The target is an inosine/xanthosine triphosphatase from Bacillota, possibly a single domain of it, with this sequence: MRVGIATDSAEKIRGIKSAFSRFFKIDDTEIEFFHQKVNSGVSKQPFNEETYEGAFNRVNTLIEKSEKADFFISCEAGIEELFGKYFNVQVICIFDFQKQRYLWSKSSGWQIPSADIEIIRNSDLDDYLRKKGITCAEDLLGADYSRAESIAQATEFALASQKLY

The starting design is an 84-residue minibinder: HQTLEELLAEAERLLQEAGIDGPDAIVELWRRALERAADADAADDDDGGGPGPATRQVVRFIRLFQRNLRELIEEQRRRRHHHH

Computed backbone of the complex, before any changes:
Amino acid sequence: MRVGIATDSAEKIRGIKSAFSRFFKIDDTEIEFFHQKVNSGVSKQPFNEETYEGAFNRVNTLIEKSEKADFFISCEAGIEELFGKYFNVQVICIFDFQKQRYLWSKSSGWQIPSADIEIIRNSDLDDYLRKKGITCAEDLLGADYSRAESIAQATEFALASQKLY
Amino acid sequence: HQTLEELLAEAERLLQEAGIDGPDAIVELWRRALERAADADAADDDDGGGPGPATRQVVRFIRLFQRNLRELIEEQRRRRHHHH
């Protein structure tokens, strides 16, 4: 099994590797992973549909630029809004090359104060958190939080969703 | 030759024939990718002689995707024919 990862983020790579190993019940040393940073083609701080566009663009760019693989995966960080409530999200896009199918999921998120959204829209979420003294997710959510595990869970959900088609 | 809309319409037809869920949503994502590529090419001011490099990259993948879908459809037809 060969899996292409459309990012160089160590945390995202760890989560994705864990997910493929757990889902397929294959030791991750027996799965050939490769990774490459690719552009999203969207803004640095995507909102709503733009986050999905970014994830989609990254997967397709990796496919066009690289050797064949069984799966191609991207993870795009963004913000989603419903009823004036805003949540961070990691959008997962997986392309199953044999089936020619896109598989989608998203991580759990935490609510962002609606009063601060315009500041974030003019910058990005990481900069906003850093100005509040929050330099990693653990500073906000506690030392037991693992962003890699959140990404791993979302990745497994995307893979599992194929069973419904 | 083939317009961008004709390219997307053929991709949608192939997705439908292959039985892939949500063909219109996938095509909309491709349309948005083409729009962003065109904007990037226009900002470079070199797109006067046809589609720029960003647009050509997106078109290349859509054509690859169409080719792979045609192969998938043919394999599905062979499997159904084999079972009859």

Every structure and binding outcome here is a computational estimate, and none has been measured.

The binder meets the target mainly through its second and third helices. On helix 2, I26, L29 and W30 cover an aromatic patch formed by the target's F56, Y102 and W104, while R32 and R36 form salt bridges with the target's acidic E49, E50 and E53. On helix 3, R60 pairs with the target's E64, F61 rests against the target's N60, I63 and E64, and F65 meets the target's F95 and Y102. Farther along, the binder's N68, L69 and L72 gather around the target's Q100. In the loop before helix 2, the backbone of G19 hydrogen-bonds to the target's R101, and D21 lies against the target's Y165.

Each new design carries one or more swaps in the binder and is compared with the reference, the best design so far. The starting design is the first reference.

What happens when D45G, in a loop, is combined with L72F and E74A on helix 3? The design ranks better. Binder positions 45 and 74 make no lasting contact with the target before or after. L72 touches only the target's Q100, whereas F72 also reaches K99, and the binder's N68 moves from the target's Q100 to F97. A broad ring may cover the long side chains at this edge more fully than leucine, although the gain cannot be credited to any one swap. All three carry forward into the new reference.

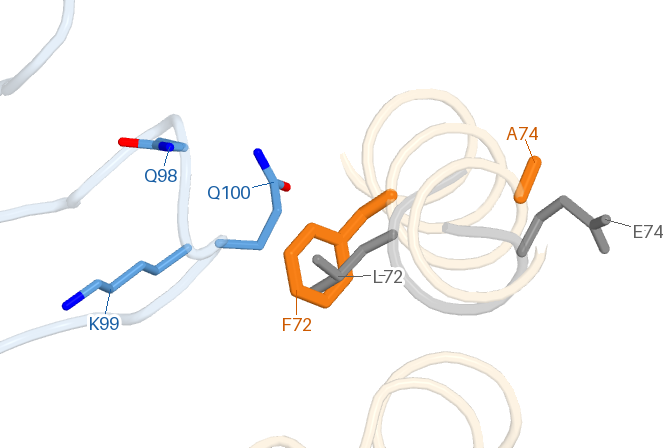
L72F and E74A near the target's Q98, K99 and Q100, with old side chains in gray, new ones in orange and target residues in blue. In every panel, a dashed line is a polar contact in that particular model; only those that persist from model to model count as bonds in the text.

How do Q57F, F61H and F65V, all on helix 3, fare together? They are predicted to impair binding severely. In the reference, Q57 grazes the target's T61, E64 and K65, F61 lies against the target's N60, I63 and E64, and F65 meets the target's F95 and Y102. The variant cannot be placed reliably, so its contacts are unknown. Added bulk at 57, a more polar ring at 61 and a branched residue less suited to a helix at 65 are all possible causes. The reference stands.

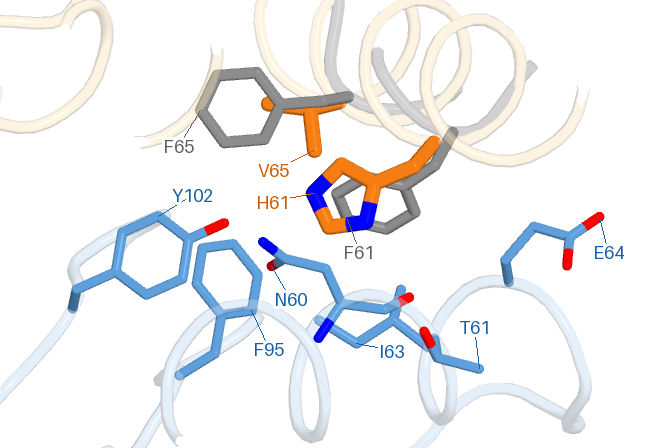
F61H and F65V laid onto the reference pose, beside the target's N60, I63, E64, F95 and Y102.

What about I20F in the loop before helix 2, R36L on helix 2 and R79Q on helix 3? This design is expected to be a much weaker binder and is set aside. In the reference, I20 leans on the target's R101, R79 has no lasting partner, and R36 lies along the target's V42 and E50 while forming salt bridges with E50 and E53. Leucine cannot make those bridges, which is a plausible cost. With no dependable pose and three swaps at once, that remains an inference.

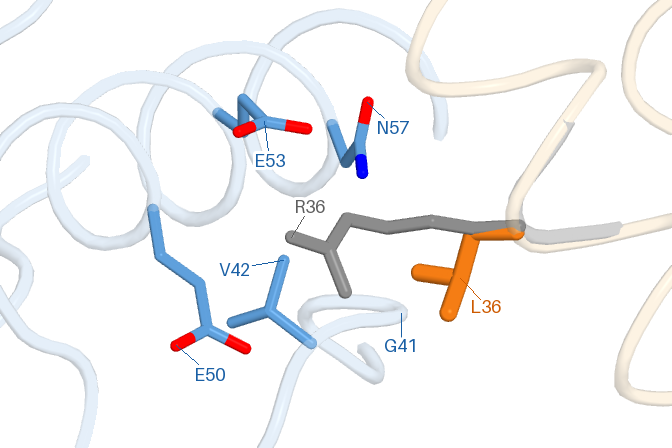
R36L laid onto the reference pose, with the target's V42, E50, E53 and N57.

Suppose A33G on helix 2 joins F65K and N68I on helix 3: what follows? The design ranks far worse, and the reference is kept. Before the swaps, A33 just brushes the target's N57, F65 meets the target's F95 and Y102, and N68 rests on the target's F97. No reliable binding arrangement emerges afterward. Glycine tends to loosen a helix, lysine brings a charge to an aromatic surface, and isoleucine replaces a polar amide with a branched hydrocarbon. Any of these could contribute.

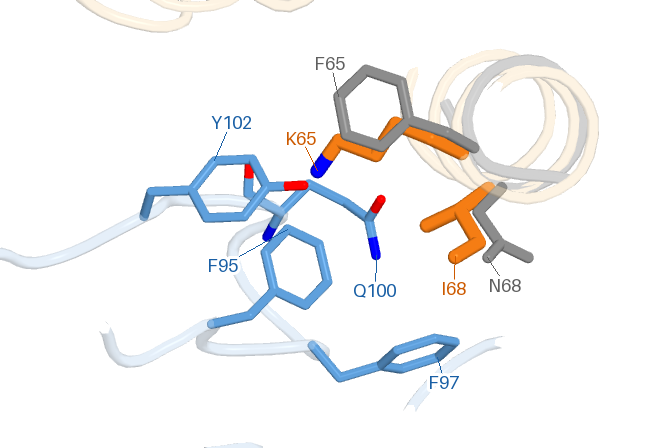
F65K and N68I laid onto the reference pose, near the target's F95, F97, Q100 and Y102.

Where does I20F lead when its companions are I26V on helix 2 and L64D on helix 3? The combination is expected to reduce affinity sharply and is dropped. The reference has I20 against the target's R101, I26 against the target's Y102, and L64 lightly touching the target's I63 and E64. The variant's pose is uncertain, but valine may fall short of the tyrosine, and aspartate may be repelled by the nearby glutamate. I20F has now appeared in two poorly ranked designs, though never alone, so its own effect is unknown.

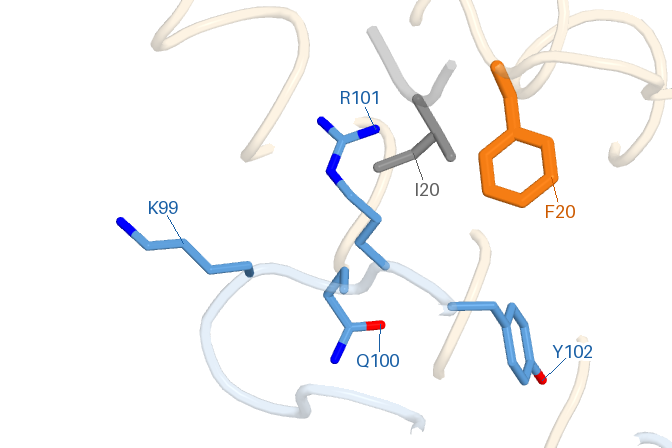
I20F beside the target's K99, Q100, R101 and Y102.

What does R36Y do by itself on helix 2? It is predicted to impair binding greatly. Tyrosine still touches the target's V42 and E53, but the salt bridges to E50 and E53 are gone. The losses spread: the binder's R32 gives up its bridge to the target's E53, and the binder's I20 and F61 lose touch with the target's R101 and I63, respectively. This acidic patch appears to need a positive charge that a neutral ring cannot supply, which also fits the design containing R36L. The reference keeps its arginine.

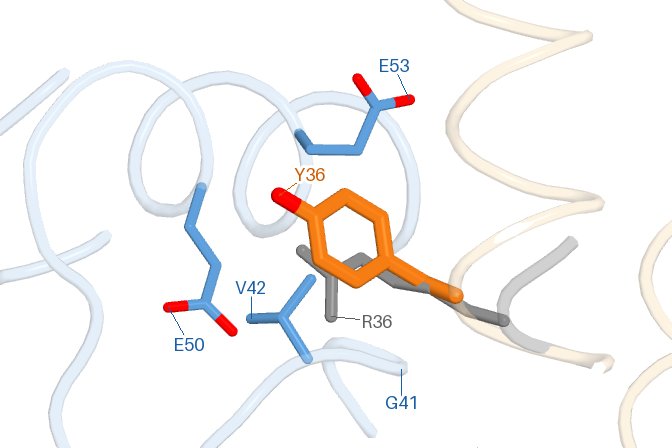
R36Y with the target's G41, V42, E50 and E53.

How does the binder respond to W30F, also on helix 2? It ranks far worse, so the swap is not kept. W30 lies against the target's F56 in the reference, and the phenylalanine variant has no trustworthy pose. Both residues are aromatic, but tryptophan has a larger surface and a ring NH. The result suggests that aromatic character alone is not enough here.

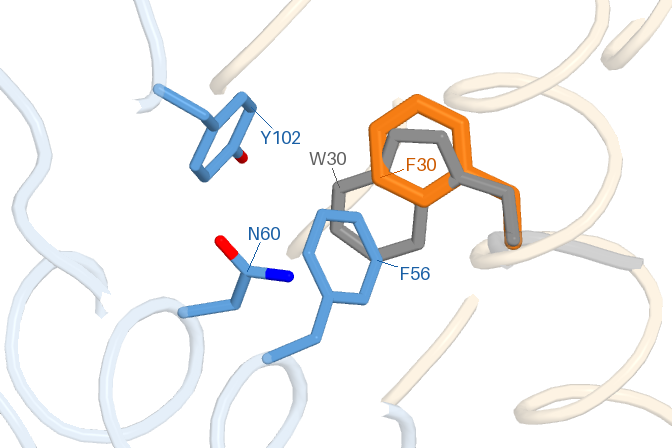
W30F laid onto the reference pose, by the target's F56, N60 and Y102.

What is the effect of A33H, a turn farther along the same helix? The swap is expected to lower affinity substantially and is discarded. A33 only skims the target's N57, and the histidine variant cannot be positioned with confidence. Such a light contact does not explain the size of the loss. One possibility is that the helix runs too close to the target here to admit a ring.

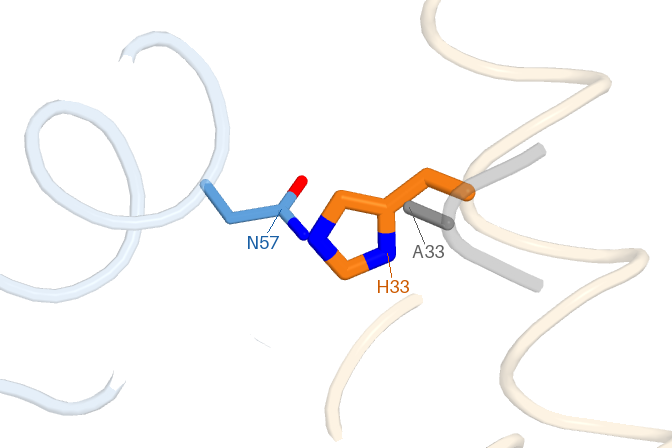
A33H next to the target's N57.

And how does L29I on helix 2 compare with the reference? It is expected to be a far weaker binder, and leucine stays. L29 nestles among the target's E53, F56 and W104, while the isoleucine variant finds no convincing pose. The two side chains have the same size and similar hydrophobicity, so shape is the likely issue. Isoleucine branches right beside the backbone, which may spoil the fit among the rings and is less favorable in a helix.

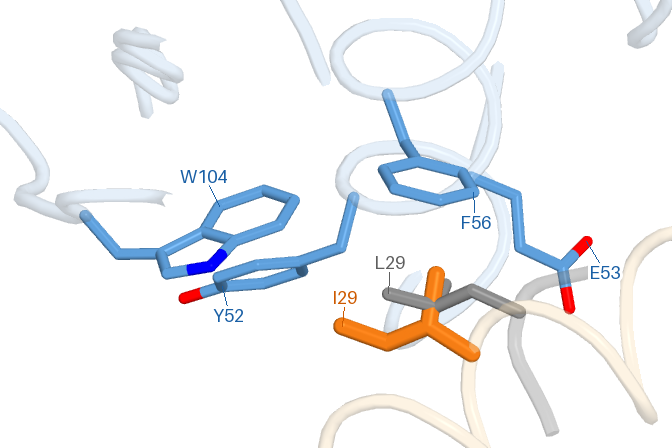
L29I among the target's Y52, E53, F56 and W104.

What comes of F65A alone on helix 3? It is predicted to improve binding. F65 touches the target's F95 and Y102, whereas A65 has no persistent contact with the target, so the contacts do not explain the gain. Perhaps the ring crowds the interface, and the small, helix-friendly alanine lets its neighbors settle. Valine and lysine at this position came with other swaps, so those designs neither confirm nor rule out this reading. F65A joins the reference.

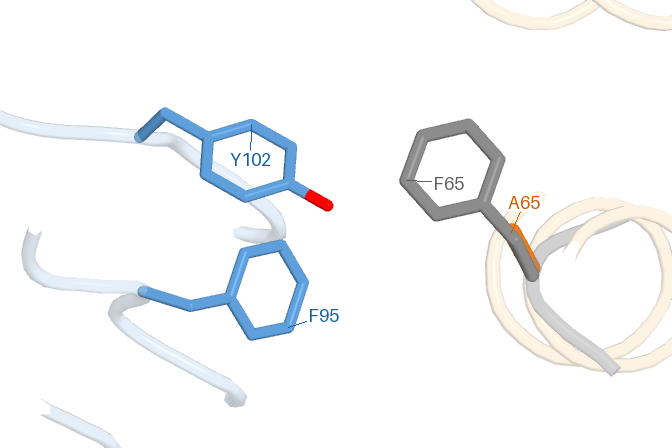
F65A opposite the target's F95 and Y102.

With A65 in place, how does W30F fare? Once again, the design ranks far worse. W30 still rests on the target's F56 in the reference, and the variant again lacks a reliable pose. The same result in two backgrounds strengthens the inference that tryptophan's larger ring matters. The reference is unchanged.

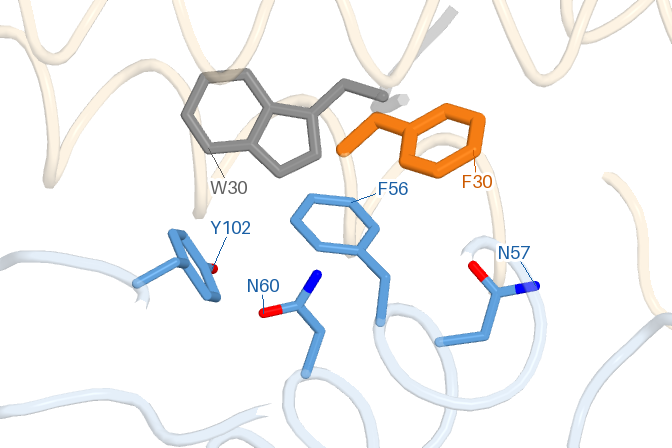
W30F near the target's F56, N57, N60 and Y102.

What if the swap at that position is W30L? A large drop in affinity is predicted, and W30 is retained. The tryptophan's contact with the target's F56 gives way to an arrangement too uncertain to read. Leucine is hydrophobic but smaller and not flat. Together with the phenylalanine results, this suggests a need for the full tryptophan ring, whether to cover the target or to support the binder's own fold.

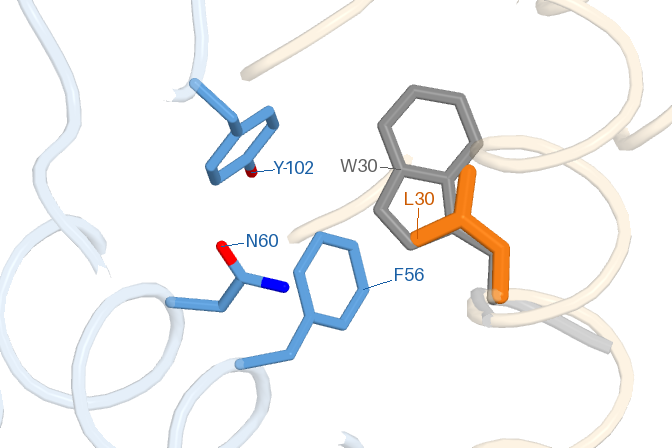
W30L laid onto the reference pose, with the target's F56, N60 and Y102.

How does L29I on helix 2 behave alongside L64F and N68Q on helix 3? The trio is predicted to impair binding heavily and is not carried forward. In the reference, L29 fits among the target's E53, F56 and W104, L64 grazes the target's I63 and E64, and N68 touches the target's F97. The variant's placement is unresolved. Since L29I ranked far worse on its own in an earlier background, it could account for this result, leaving the larger side chains at 64 and 68 unjudged.

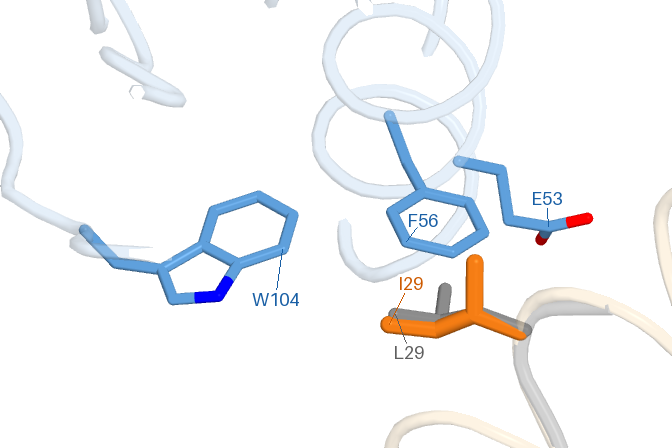
L29I laid onto the reference pose, beside the target's E53, F56 and W104.

What does D21A change, in the loop before helix 2? The design is expected to bind much more weakly. Alanine touches the target's Y165 just as aspartate does, but the whole binder shifts. The binder's A33 and F61 pick up contacts with the target's E53 and N57, respectively, while the binder's R32 loses its contact and salt bridge with E53, and R36 leaves the target's V42. Aspartate often stabilizes loops and helix starts, so it may help hold helix 2 in position. D21 remains in the reference.

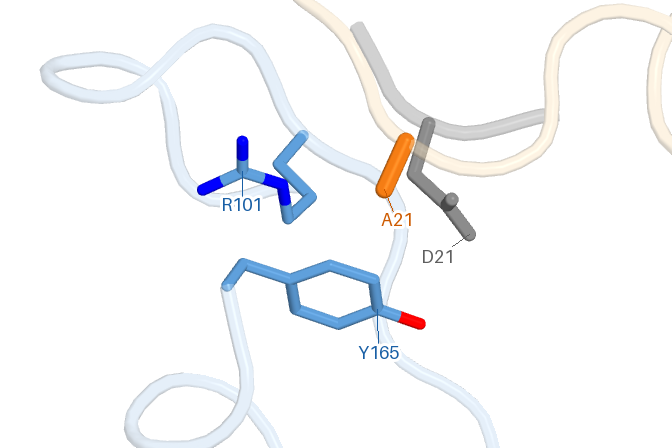
D21A with the target's R101 and Y165.

What happens with F61I on helix 3? This swap is expected to enhance affinity. Isoleucine keeps the contacts with the target's N60 and E64 and gives up the one with I63, while the binder's I26 gains a contact with the target's F56. A more compact hydrophobic side chain may let helix 2 sit closer to the aromatic patch. Histidine here would be more polar and still a ring, but it was never tried alone. F61I is carried forward.

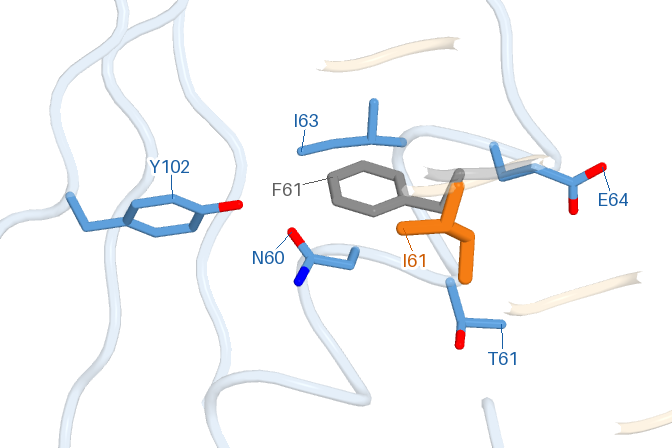
F61I near the target's N60, I63, E64 and Y102.

This design is the best overall. It carries D45G, F61I, F65A, L72F and E74A, ranks far better than the start and has a confidently predicted interface. Its sequence is: HQTLEELLAEAERLLQEAGIDGPDAIVELWRRALERAADADAADGDDGGGPGPATRQVVRIIRLAQRNLREFIAEQRRRRHHHH

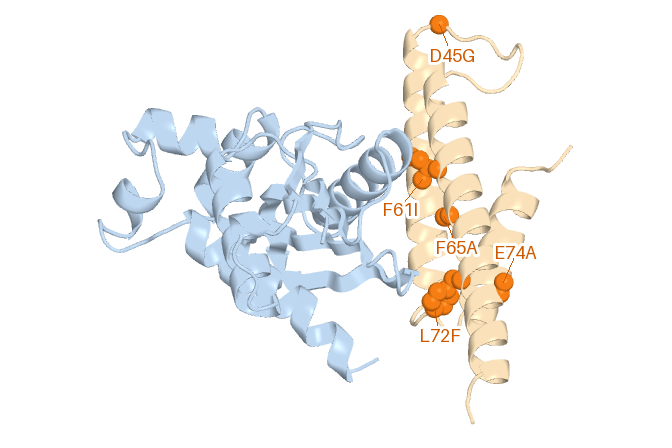
The final complex, with the target in pale blue, the binder in pale orange and the side chains that differ from the start as orange spheres.

For this target, the predictions favor a binder whose helix 2 brings closely fitted hydrophobic residues to the target's F56, Y102 and W104: leucine at 29 and tryptophan at 30, with I26 alongside. They favor positive charge opposite the target's glutamates, most clearly R36 facing E50 and E53, while the binder's R32 and R60 also pair with the target's E53 and E64. Alanine is preferred to histidine at binder position 33, and aspartate to alanine at 21.

On helix 3, the predictions favor isoleucine at 61 and alanine at 65 over the original phenylalanines. F72 spreads across the target's Q98, K99 and Q100, though its benefit was never isolated. The changes they argue against are neutralizing position 36, shrinking W30, moving the branch point of L29, adding a ring at 33 and removing the carboxylate at 21.